# Fitting an antibody to a thiamine-binding domain protein

A leucine on a helix sits at the centre of this site, ringed by an antibody's heavy-chain loops. It belongs to the target, a thiamine-binding protein domain-containing protein from Methylothermaceae.

Target sequence: MQIQVEFSIVPIGGDPHLARDIARCQQILLEHGLHVELHAMGTNIEGDWDTVMTAIRACHQALHQAGRPRLYGVLKIVSAGDGEKPFEDKVNRVQQFMVAGAD

Starting antibody Fv: VH: QVQLQQSGPRLVRPSQTLSLTCAISGDSISGGFQAWSWIRQSPSRGLEWLGRTLLIYGGSNKYAVSVESRITVNPDTSRNQFTLQLNSVTPEDTALYYCARGSQELGSPLVLDYWGQGTLVTVSS VL: QSALTQPASVSGSPGQSITISCTGTSSDFGNFHPVHWYQQHPDKAPKVLLYEVNKRPSGVSSRFSGSKSGNTASLTISGLQAEDQADYHCQSIDSDYLTVFGGGTKLTVL

Computed backbone of the complex, before any changes:
């Protein structure tokens, strides 16, 4: 089942500098063969449900092993049933209406 | 346009090290979310992925289990290239060797969207 | 050894439809592992034909389509043409998310 996820992970307590943690997560997600887009509030991921969830668990495990005792994570998930239209590029679709007008 | 240009010797003696270079133009080895792979092809085994280097977060090198004790893939960011070193070669390492780029332009870095021209390497006495 | 099994050869006549199979041995292949297809003409490097089971890159004809059911992925070529004569390779991942290829299929257009 193909899904889109907005993924965020924030260490609770400890060093507030997250850039290394986020970069490590990007590496792990790419190693799992996922499509990733990093943005200011998190990471957009596209891939198979099982692969995405396995990679997210691997991110948590890696950060814990690196000395982060507690992590707060948020996942926003979009899924579609069999026979539904493929996920569309929502940003590109909005931009089309911004320049093309009605319809 | 992205191009991968291969170079290296075509004849290697058994027990020596096979070394190949892949020079990249039209893209940067240190930019973006690309993985840079070596693949070989032989009539008996078809295409065989050997390994890759992924440069995000200080680097990640992964190798096929079949060669992991003998292989090194090294990026060279100053020359915008990456190399294959395969140690202790035998005649079974005779193959057509390719380098390839994996990028998110076609979904994920697993998809090899640009390939080098290929280098036929023969391992014999 | 390949974890993915393809027939060694397939043949068809111009205008026919043909299917090339790629079969994995683990349930993960059937359930969620990605499948990519490459076309390779003689003396040329492979090029991406399909990715993520059924997606076509720009410039690839809609005559090429893909599917996966159970532990078998399929490449279907409709309206077979002489230039489709080539080797076809499937790609997926193993349990460590490392790339694996099928053994390749030689398509002959009669």

Antibody residues carry H: for the heavy chain or L: for the light chain, numbered sequentially along each. Target residues, such as that leucine, Leu30, have no prefix. All structures and outcomes here come from computation, not from measurement. Each mutant is made from the running best, initially the starting design, and replaces it only by coming out ahead.

## Mutant 1

Problem: In CDR-L3, L:Tyr97 rests against His32, Thr51 and Thr54. What does histidine in place of L:Tyr97 do?

Solution: It is predicted to be deleterious. No reliable pose emerges, but the smaller, more polar ring may cover this patch less well.

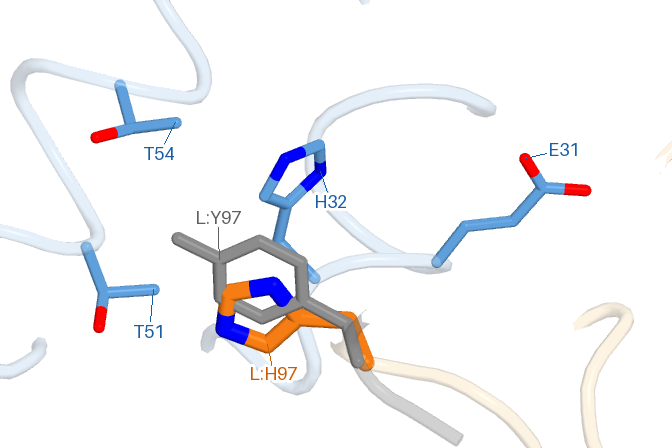
Histidine (orange) in place of L:Tyr97 (gray), with target residues Glu31, His32, Thr51 and Thr54 in blue. These views use one predicted model apiece and draw its polar contacts as dashes; only those that persist from model to model count as bonds in the text.

## Mutant 2

Problem: H:Tyr57, in CDR-H2, lies along a target helix, touching Arg20, Ala23, Arg24 and Gln27. How does arginine in its place fare?

Solution: It comes out far behind in the prediction, with no dependable pose. Losing the ring and adding positive charge beside the target's arginines probably both hurt.

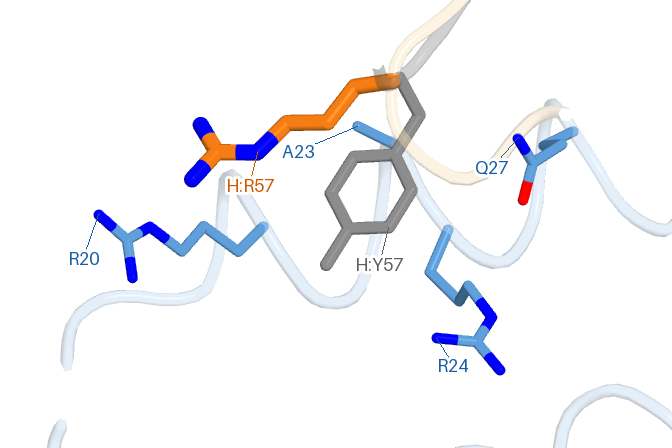
Arginine in place of H:Tyr57, overlaid on the earlier pose beside Arg20, Ala23, Arg24 and Gln27.

## Mutant 3

Problem: H:Phe33, in CDR-H1, contacts Leu30 and the strand residue Val36. What follows from tryptophan in place of H:Phe33?

Solution: The mutation is predicted to be neutral, so phenylalanine stays. Tryptophan touches Leu30 but not Val36, suggesting that extra bulk alone adds little.

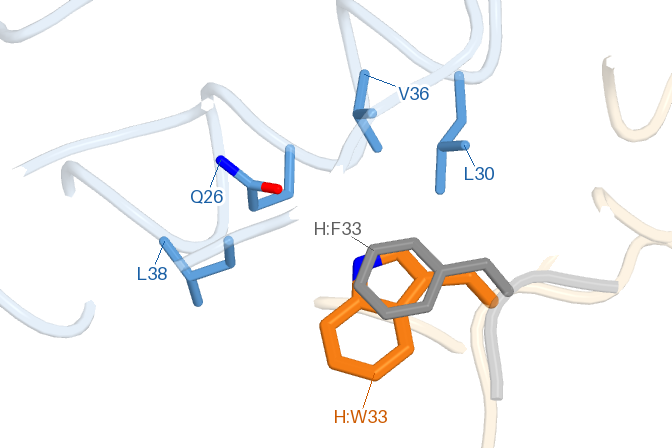
Tryptophan in place of H:Phe33, with Gln26, Leu30, Val36 and Leu38.

## Mutant 4

Problem: H:Gln104, in CDR-H3, touches Leu30 and His35 and hydrogen-bonds to the Val36 backbone. What happens with serine in its place?

Solution: The mutant is predicted to bind more weakly. Its pose is uncertain, but serine is probably too short to reach that backbone.

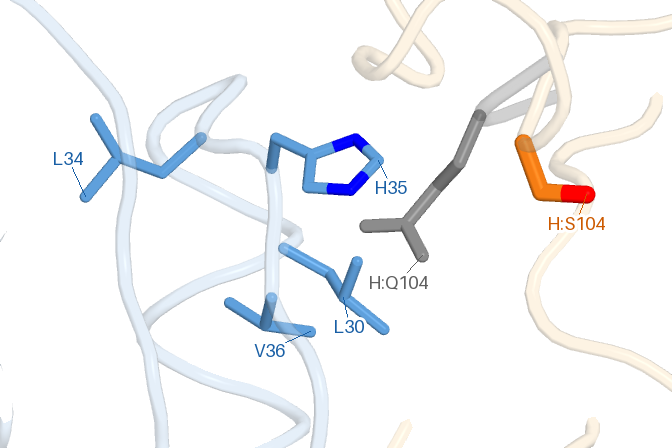
Serine in place of H:Gln104, overlaid on the earlier pose near Leu30, His35 and Val36.

## Mutant 5

Problem: Phenylalanine in place of H:Tyr57 removes the hydroxyl from the ring against Arg20, Ala23, Arg24 and Gln27. What is the effect?

Solution: The prediction is a tie, and tyrosine stays. Phenylalanine keeps those contacts and adds a backbone hydrogen bond to Gln27. Elsewhere, packing shifts and L:Glu52 approaches the like-charged Glu46. The ring seems to matter more than the hydroxyl.

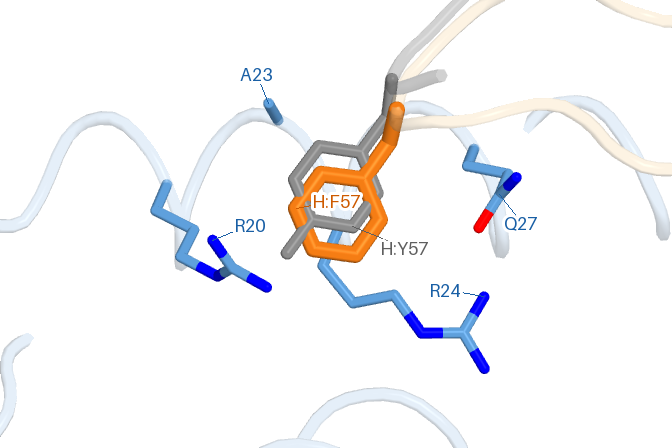
Phenylalanine in place of H:Tyr57, with Arg20, Ala23, Arg24 and Gln27.

## Mutant 6

Problem: H:Ser108, in CDR-H3, sits against the loop residues Gly33 and Leu34, hydrogen-bonding to the Gly33 backbone. How does arginine in its place compare?

Solution: It comes out behind in the prediction and cannot be placed with confidence. A long, charged side chain may not fit where serine approaches the backbone so closely.

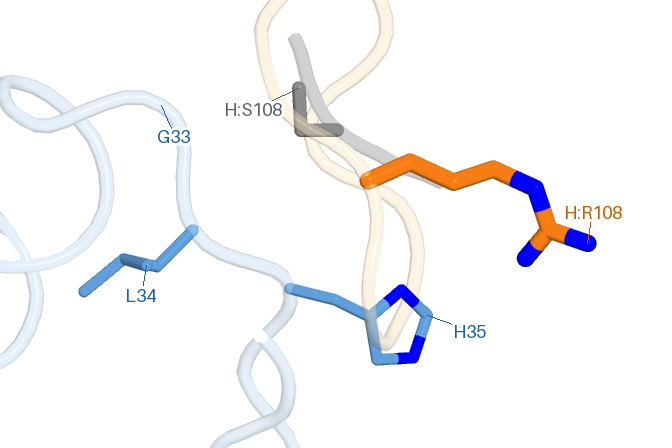
Arginine in place of H:Ser108, overlaid on the earlier pose near Gly33, Leu34 and His35.

## Mutant 7

Problem: L:Asp94, in CDR-L3, has no consistent contact with the target. What does threonine in its place do?

Solution: The mutation is predicted to be deleterious and leaves the pose uncertain. The contacts do not explain this, though aspartate might help shape its own loop.

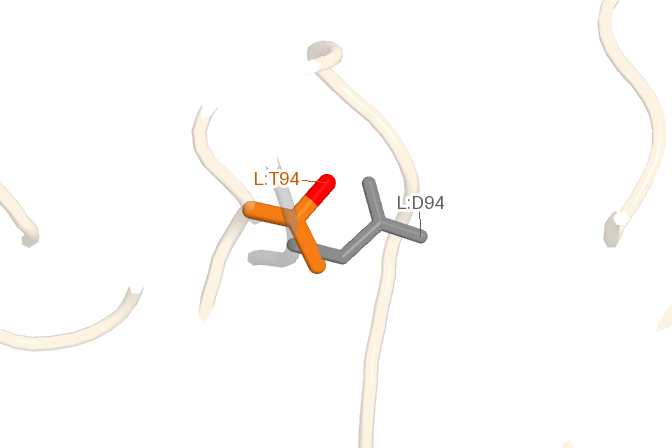
Threonine in place of L:Asp94, with no target residue near enough to draw.

## Mutant 8

Problem: L:Tyr97 meets His32, Thr51 and Thr54. How does phenylalanine in place of L:Tyr97 fare?

Solution: It comes out level in the prediction and is not kept. The ring still touches His32 and Thr54, though not Thr51, so the hydroxyl appears dispensable.

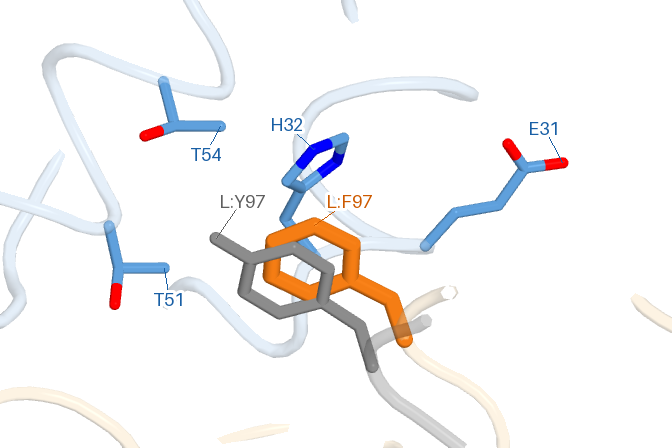
Phenylalanine in place of L:Tyr97, with His32, Thr51 and Thr54.

## Mutant 9

Problem: H:Gln104 reaches the Val36 backbone while touching Leu30 and His35. What about arginine in place of H:Gln104?

Solution: This mutant is predicted to bind much more weakly, and no trustworthy pose results. Arginine can donate hydrogen bonds, but its length and charge probably suit this spot less well than glutamine's neutral amide.

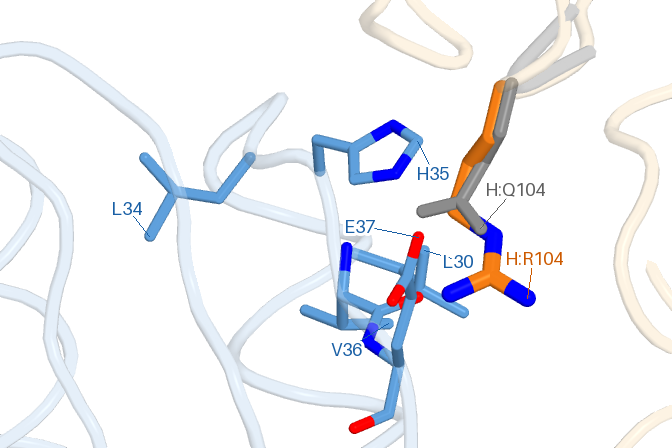
Arginine in place of H:Gln104, overlaid on the earlier pose near Leu30, His35, Val36 and Glu37.

## Mutant 10

Problem: H:Tyr57 touches Arg20 and Arg24 as well as Ala23 and Gln27. What does negatively charged glutamate in its place do?

Solution: It is predicted to be strongly deleterious, with no settled pose. Any attraction to the arginines apparently cannot replace the ring's broad packing.

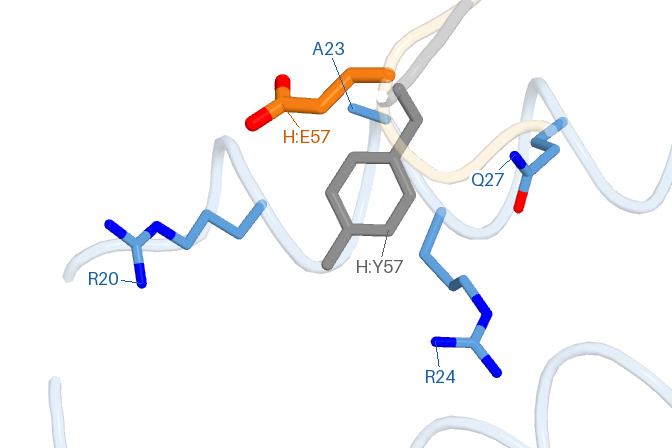
Glutamate in place of H:Tyr57, overlaid on the earlier pose beside Arg20, Ala23, Arg24 and Gln27.

## Mutant 11

Problem: H:Gly107, in CDR-H3, makes a backbone hydrogen bond to His35. What happens with histidine in place of H:Gly107?

Solution: The mutant falls far behind in the prediction. Its pose is unreliable, but the loop may need glycine's flexibility or small size to approach His35.

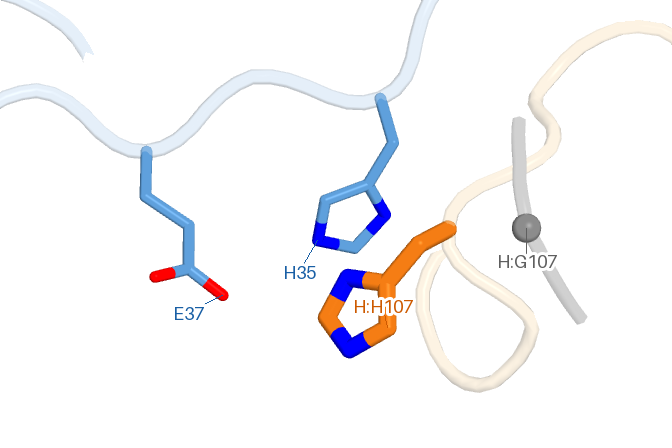
Histidine in place of H:Gly107, overlaid on the earlier pose near His35 and Glu37.

## Mutant 12

Problem: L:Phe32, in CDR-L1, lies against Asp48 and Asp50. How does glycine in place of L:Phe32 fare?

Solution: It is predicted to be beneficial and joins the running best. Glycine only grazes Asp48. Elsewhere, H:Tyr57 gains a backbone hydrogen bond to Gln27 and H:Ser60 settles against Glu31, while H:Ser108 loses its packing with Gly33. A hydrophobic ring is probably a poor neighbour for carboxylates, and removing it may let the heavy chain sit better.

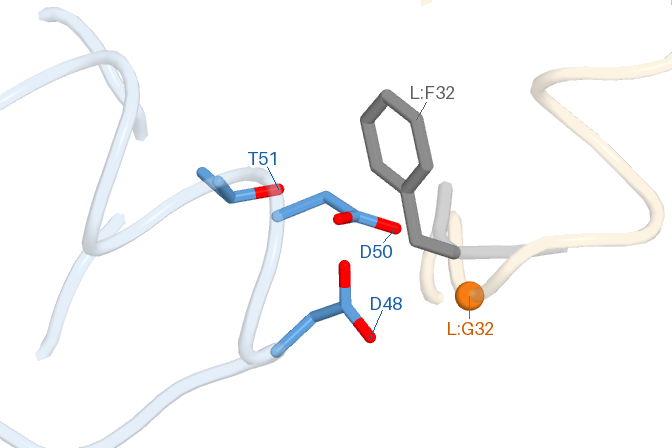
Glycine in place of L:Phe32, with Asp48, Asp50 and Thr51.

## Mutant 13

Problem: In the running best, H:Phe33 touches Leu30. What is the effect of tyrosine in place of H:Phe33?

Solution: The mutant is predicted to bind more tightly and becomes the running best. Tyrosine contacts Leu30 and Val36 and hydrogen-bonds to Gln26. The likely advantage is a hydroxyl that finds a polar partner while the ring covers the hydrophobic patch.

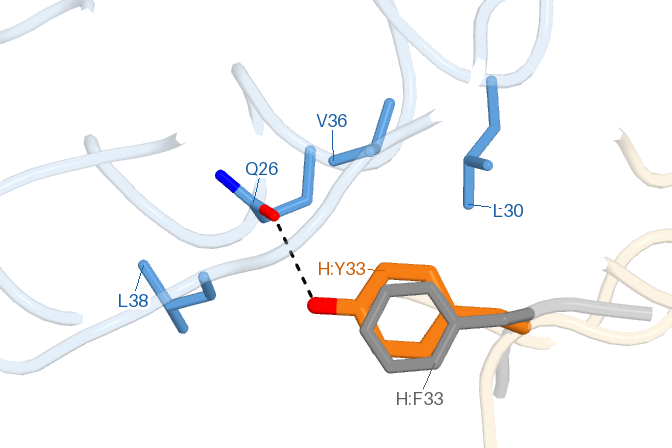
Tyrosine in place of H:Phe33, with Gln26, Leu30, Val36 and Leu38.

## Mutant 14

Problem: H:Gly58, in CDR-H2, makes no lasting target contact. What does glutamate in its place do?

Solution: It is predicted to be neutral, so glycine remains. Glutamate just brushes Arg24 and Gln27. CDR-H3 gains packing against Leu30 and Gly33, but H:Ile56 leaves Gln26, and both it and H:Tyr57 lose backbone hydrogen bonds to Gln27. These changes may cancel.

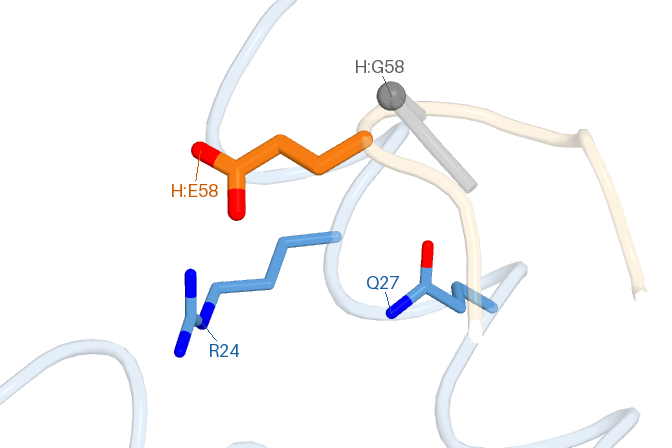
Glutamate in place of H:Gly58, with Arg24 and Gln27.

## Mutant 15

Problem: H:Ala35, in CDR-H1, has no consistent target contact. What follows from phenylalanine in place of H:Ala35?

Solution: It comes out ahead in the prediction and is carried forward. The ring reaches Leu30, and H:Pro109 gains contact with Gly33 and Leu34, although H:Ser60 loses its packing against Glu31. Phenylalanine probably fills space beside Leu30 that alanine leaves empty.

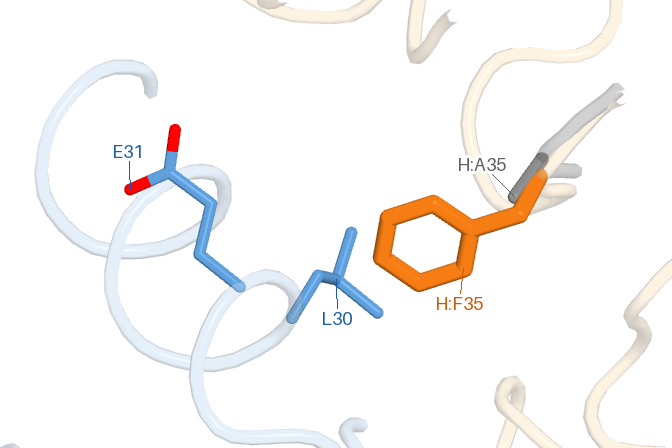
Phenylalanine in place of H:Ala35, with Leu30 and Glu31.

## Mutant 16

Problem: H:Tyr57 now combines its contacts with Arg20, Ala23, Arg24 and Gln27 with a backbone hydrogen bond to Gln27. How does aspartate in its place compare?

Solution: Binding is predicted to be weaker. Aspartate forms a salt bridge with Arg20 and touches Ala23, but gives up Arg24 and Gln27. Among nearby shifts, H:Ile56 trades Leu30 for Ala23, and H:Gly59 loses its hydrogen bond to Gln27. The salt bridge apparently does not repay the lost ring.

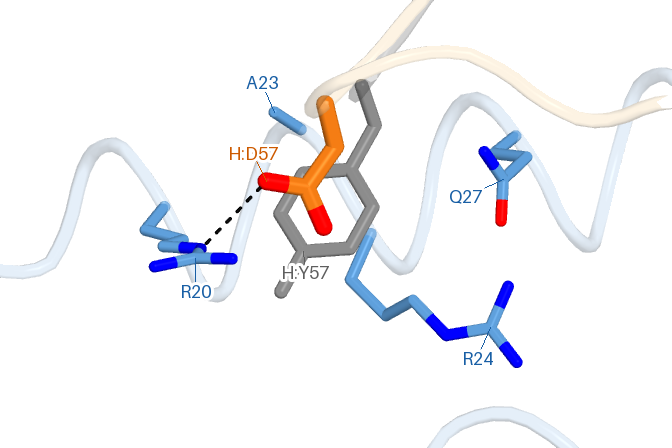
Aspartate in place of H:Tyr57, with Arg20, Ala23, Arg24 and Gln27.

## Mutant 17

Problem: H:Ile56, in CDR-H2, touches Gln26, Gln27 and Leu30 and makes a backbone hydrogen bond to Gln27. What does valine in its place do?

Solution: The prediction is essentially unchanged, and isoleucine stays. Valine loses Leu30 but keeps the glutamine contacts and the hydrogen bond. Other residues may cover Leu30 well enough already.

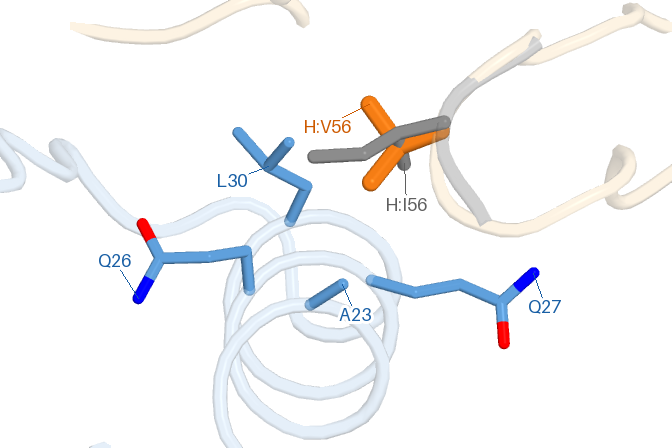
Valine in place of H:Ile56, with Ala23, Gln26, Gln27 and Leu30.

## Mutant 18

Problem: H:Leu54, in CDR-H2, rests on Leu30. How does tyrosine in place of H:Leu54 fare?

Solution: It is predicted to be strongly deleterious. Tyrosine touches Gln27 and Leu30, and some contacts appear in other loops, but H:Ile56 loses Gln26 and Leu30, and H:Tyr57 loses Arg24. The larger side chain probably pushes its neighbours out of position on the helix.

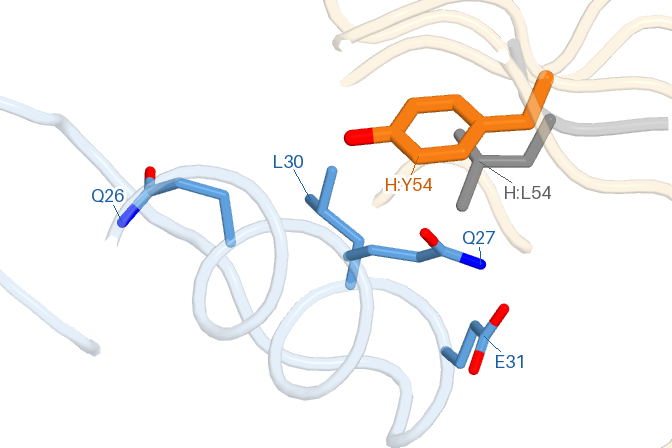
Tyrosine in place of H:Leu54, with Gln26, Gln27, Leu30 and Glu31.

## What this target wants

The overall best is mutant 15, which carries glycine in place of L:Phe32, tyrosine in place of H:Phe33 and phenylalanine in place of H:Ala35. It comes out far ahead of the start in the prediction, with a confidently modelled interface.

Final sequence: VH: QVQLQQSGPRLVRPSQTLSLTCAISGDSISGGYQFWSWIRQSPSRGLEWLGRTLLIYGGSNKYAVSVESRITVNPDTSRNQFTLQLNSVTPEDTALYYCARGSQELGSPLVLDYWGQGTLVTVSS VL: QSALTQPASVSGSPGQSITISCTGTSSDFGNGHPVHWYQQHPDKAPKVLLYEVNKRPSGVSSRFSGSKSGNTASLTISGLQAEDQADYHCQSIDSDYLTVFGGGTKLTVL

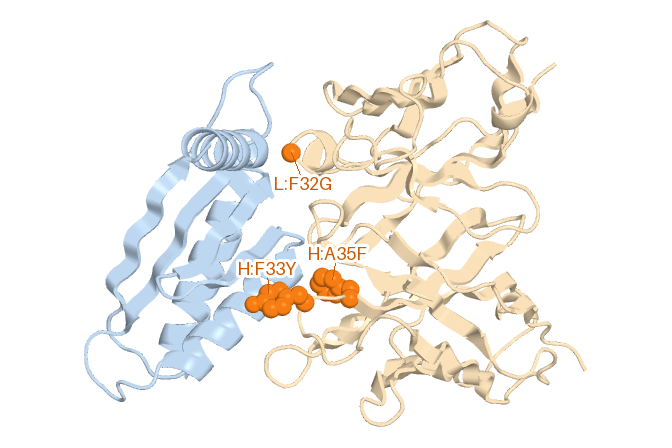
The final complex, with the target pale blue, the antibody pale orange and side chains that differ from the start as orange spheres.

The predictions favor a hydrophobic collar around Leu30, formed by H:Tyr33, H:Phe35, H:Leu54, H:Ile56 and H:Pro109. Tyrosine at H:33 also reaches Gln26, and valine is tolerated at H:56. They favor tyrosine or phenylalanine both at H:57, along the helix from Arg20 to Gln27, and at L:97, beside His32.

From Gly33 to Val36, they favor keeping the hydrogen-bonding residues of CDR-H3: the amide of H:Gln104, the small H:Ser108 and H:Gly107 with no side chain. L:Asp94 is preferred to threonine despite lacking a steady contact.

The predictions disfavor charged residues at H:57, tyrosine at H:54, serine or arginine at H:104, bulky replacements at H:107 and H:108, and histidine at L:97. At L:32, facing the acidic Asp48 and Asp50, they prefer glycine to phenylalanine's hydrophobic ring.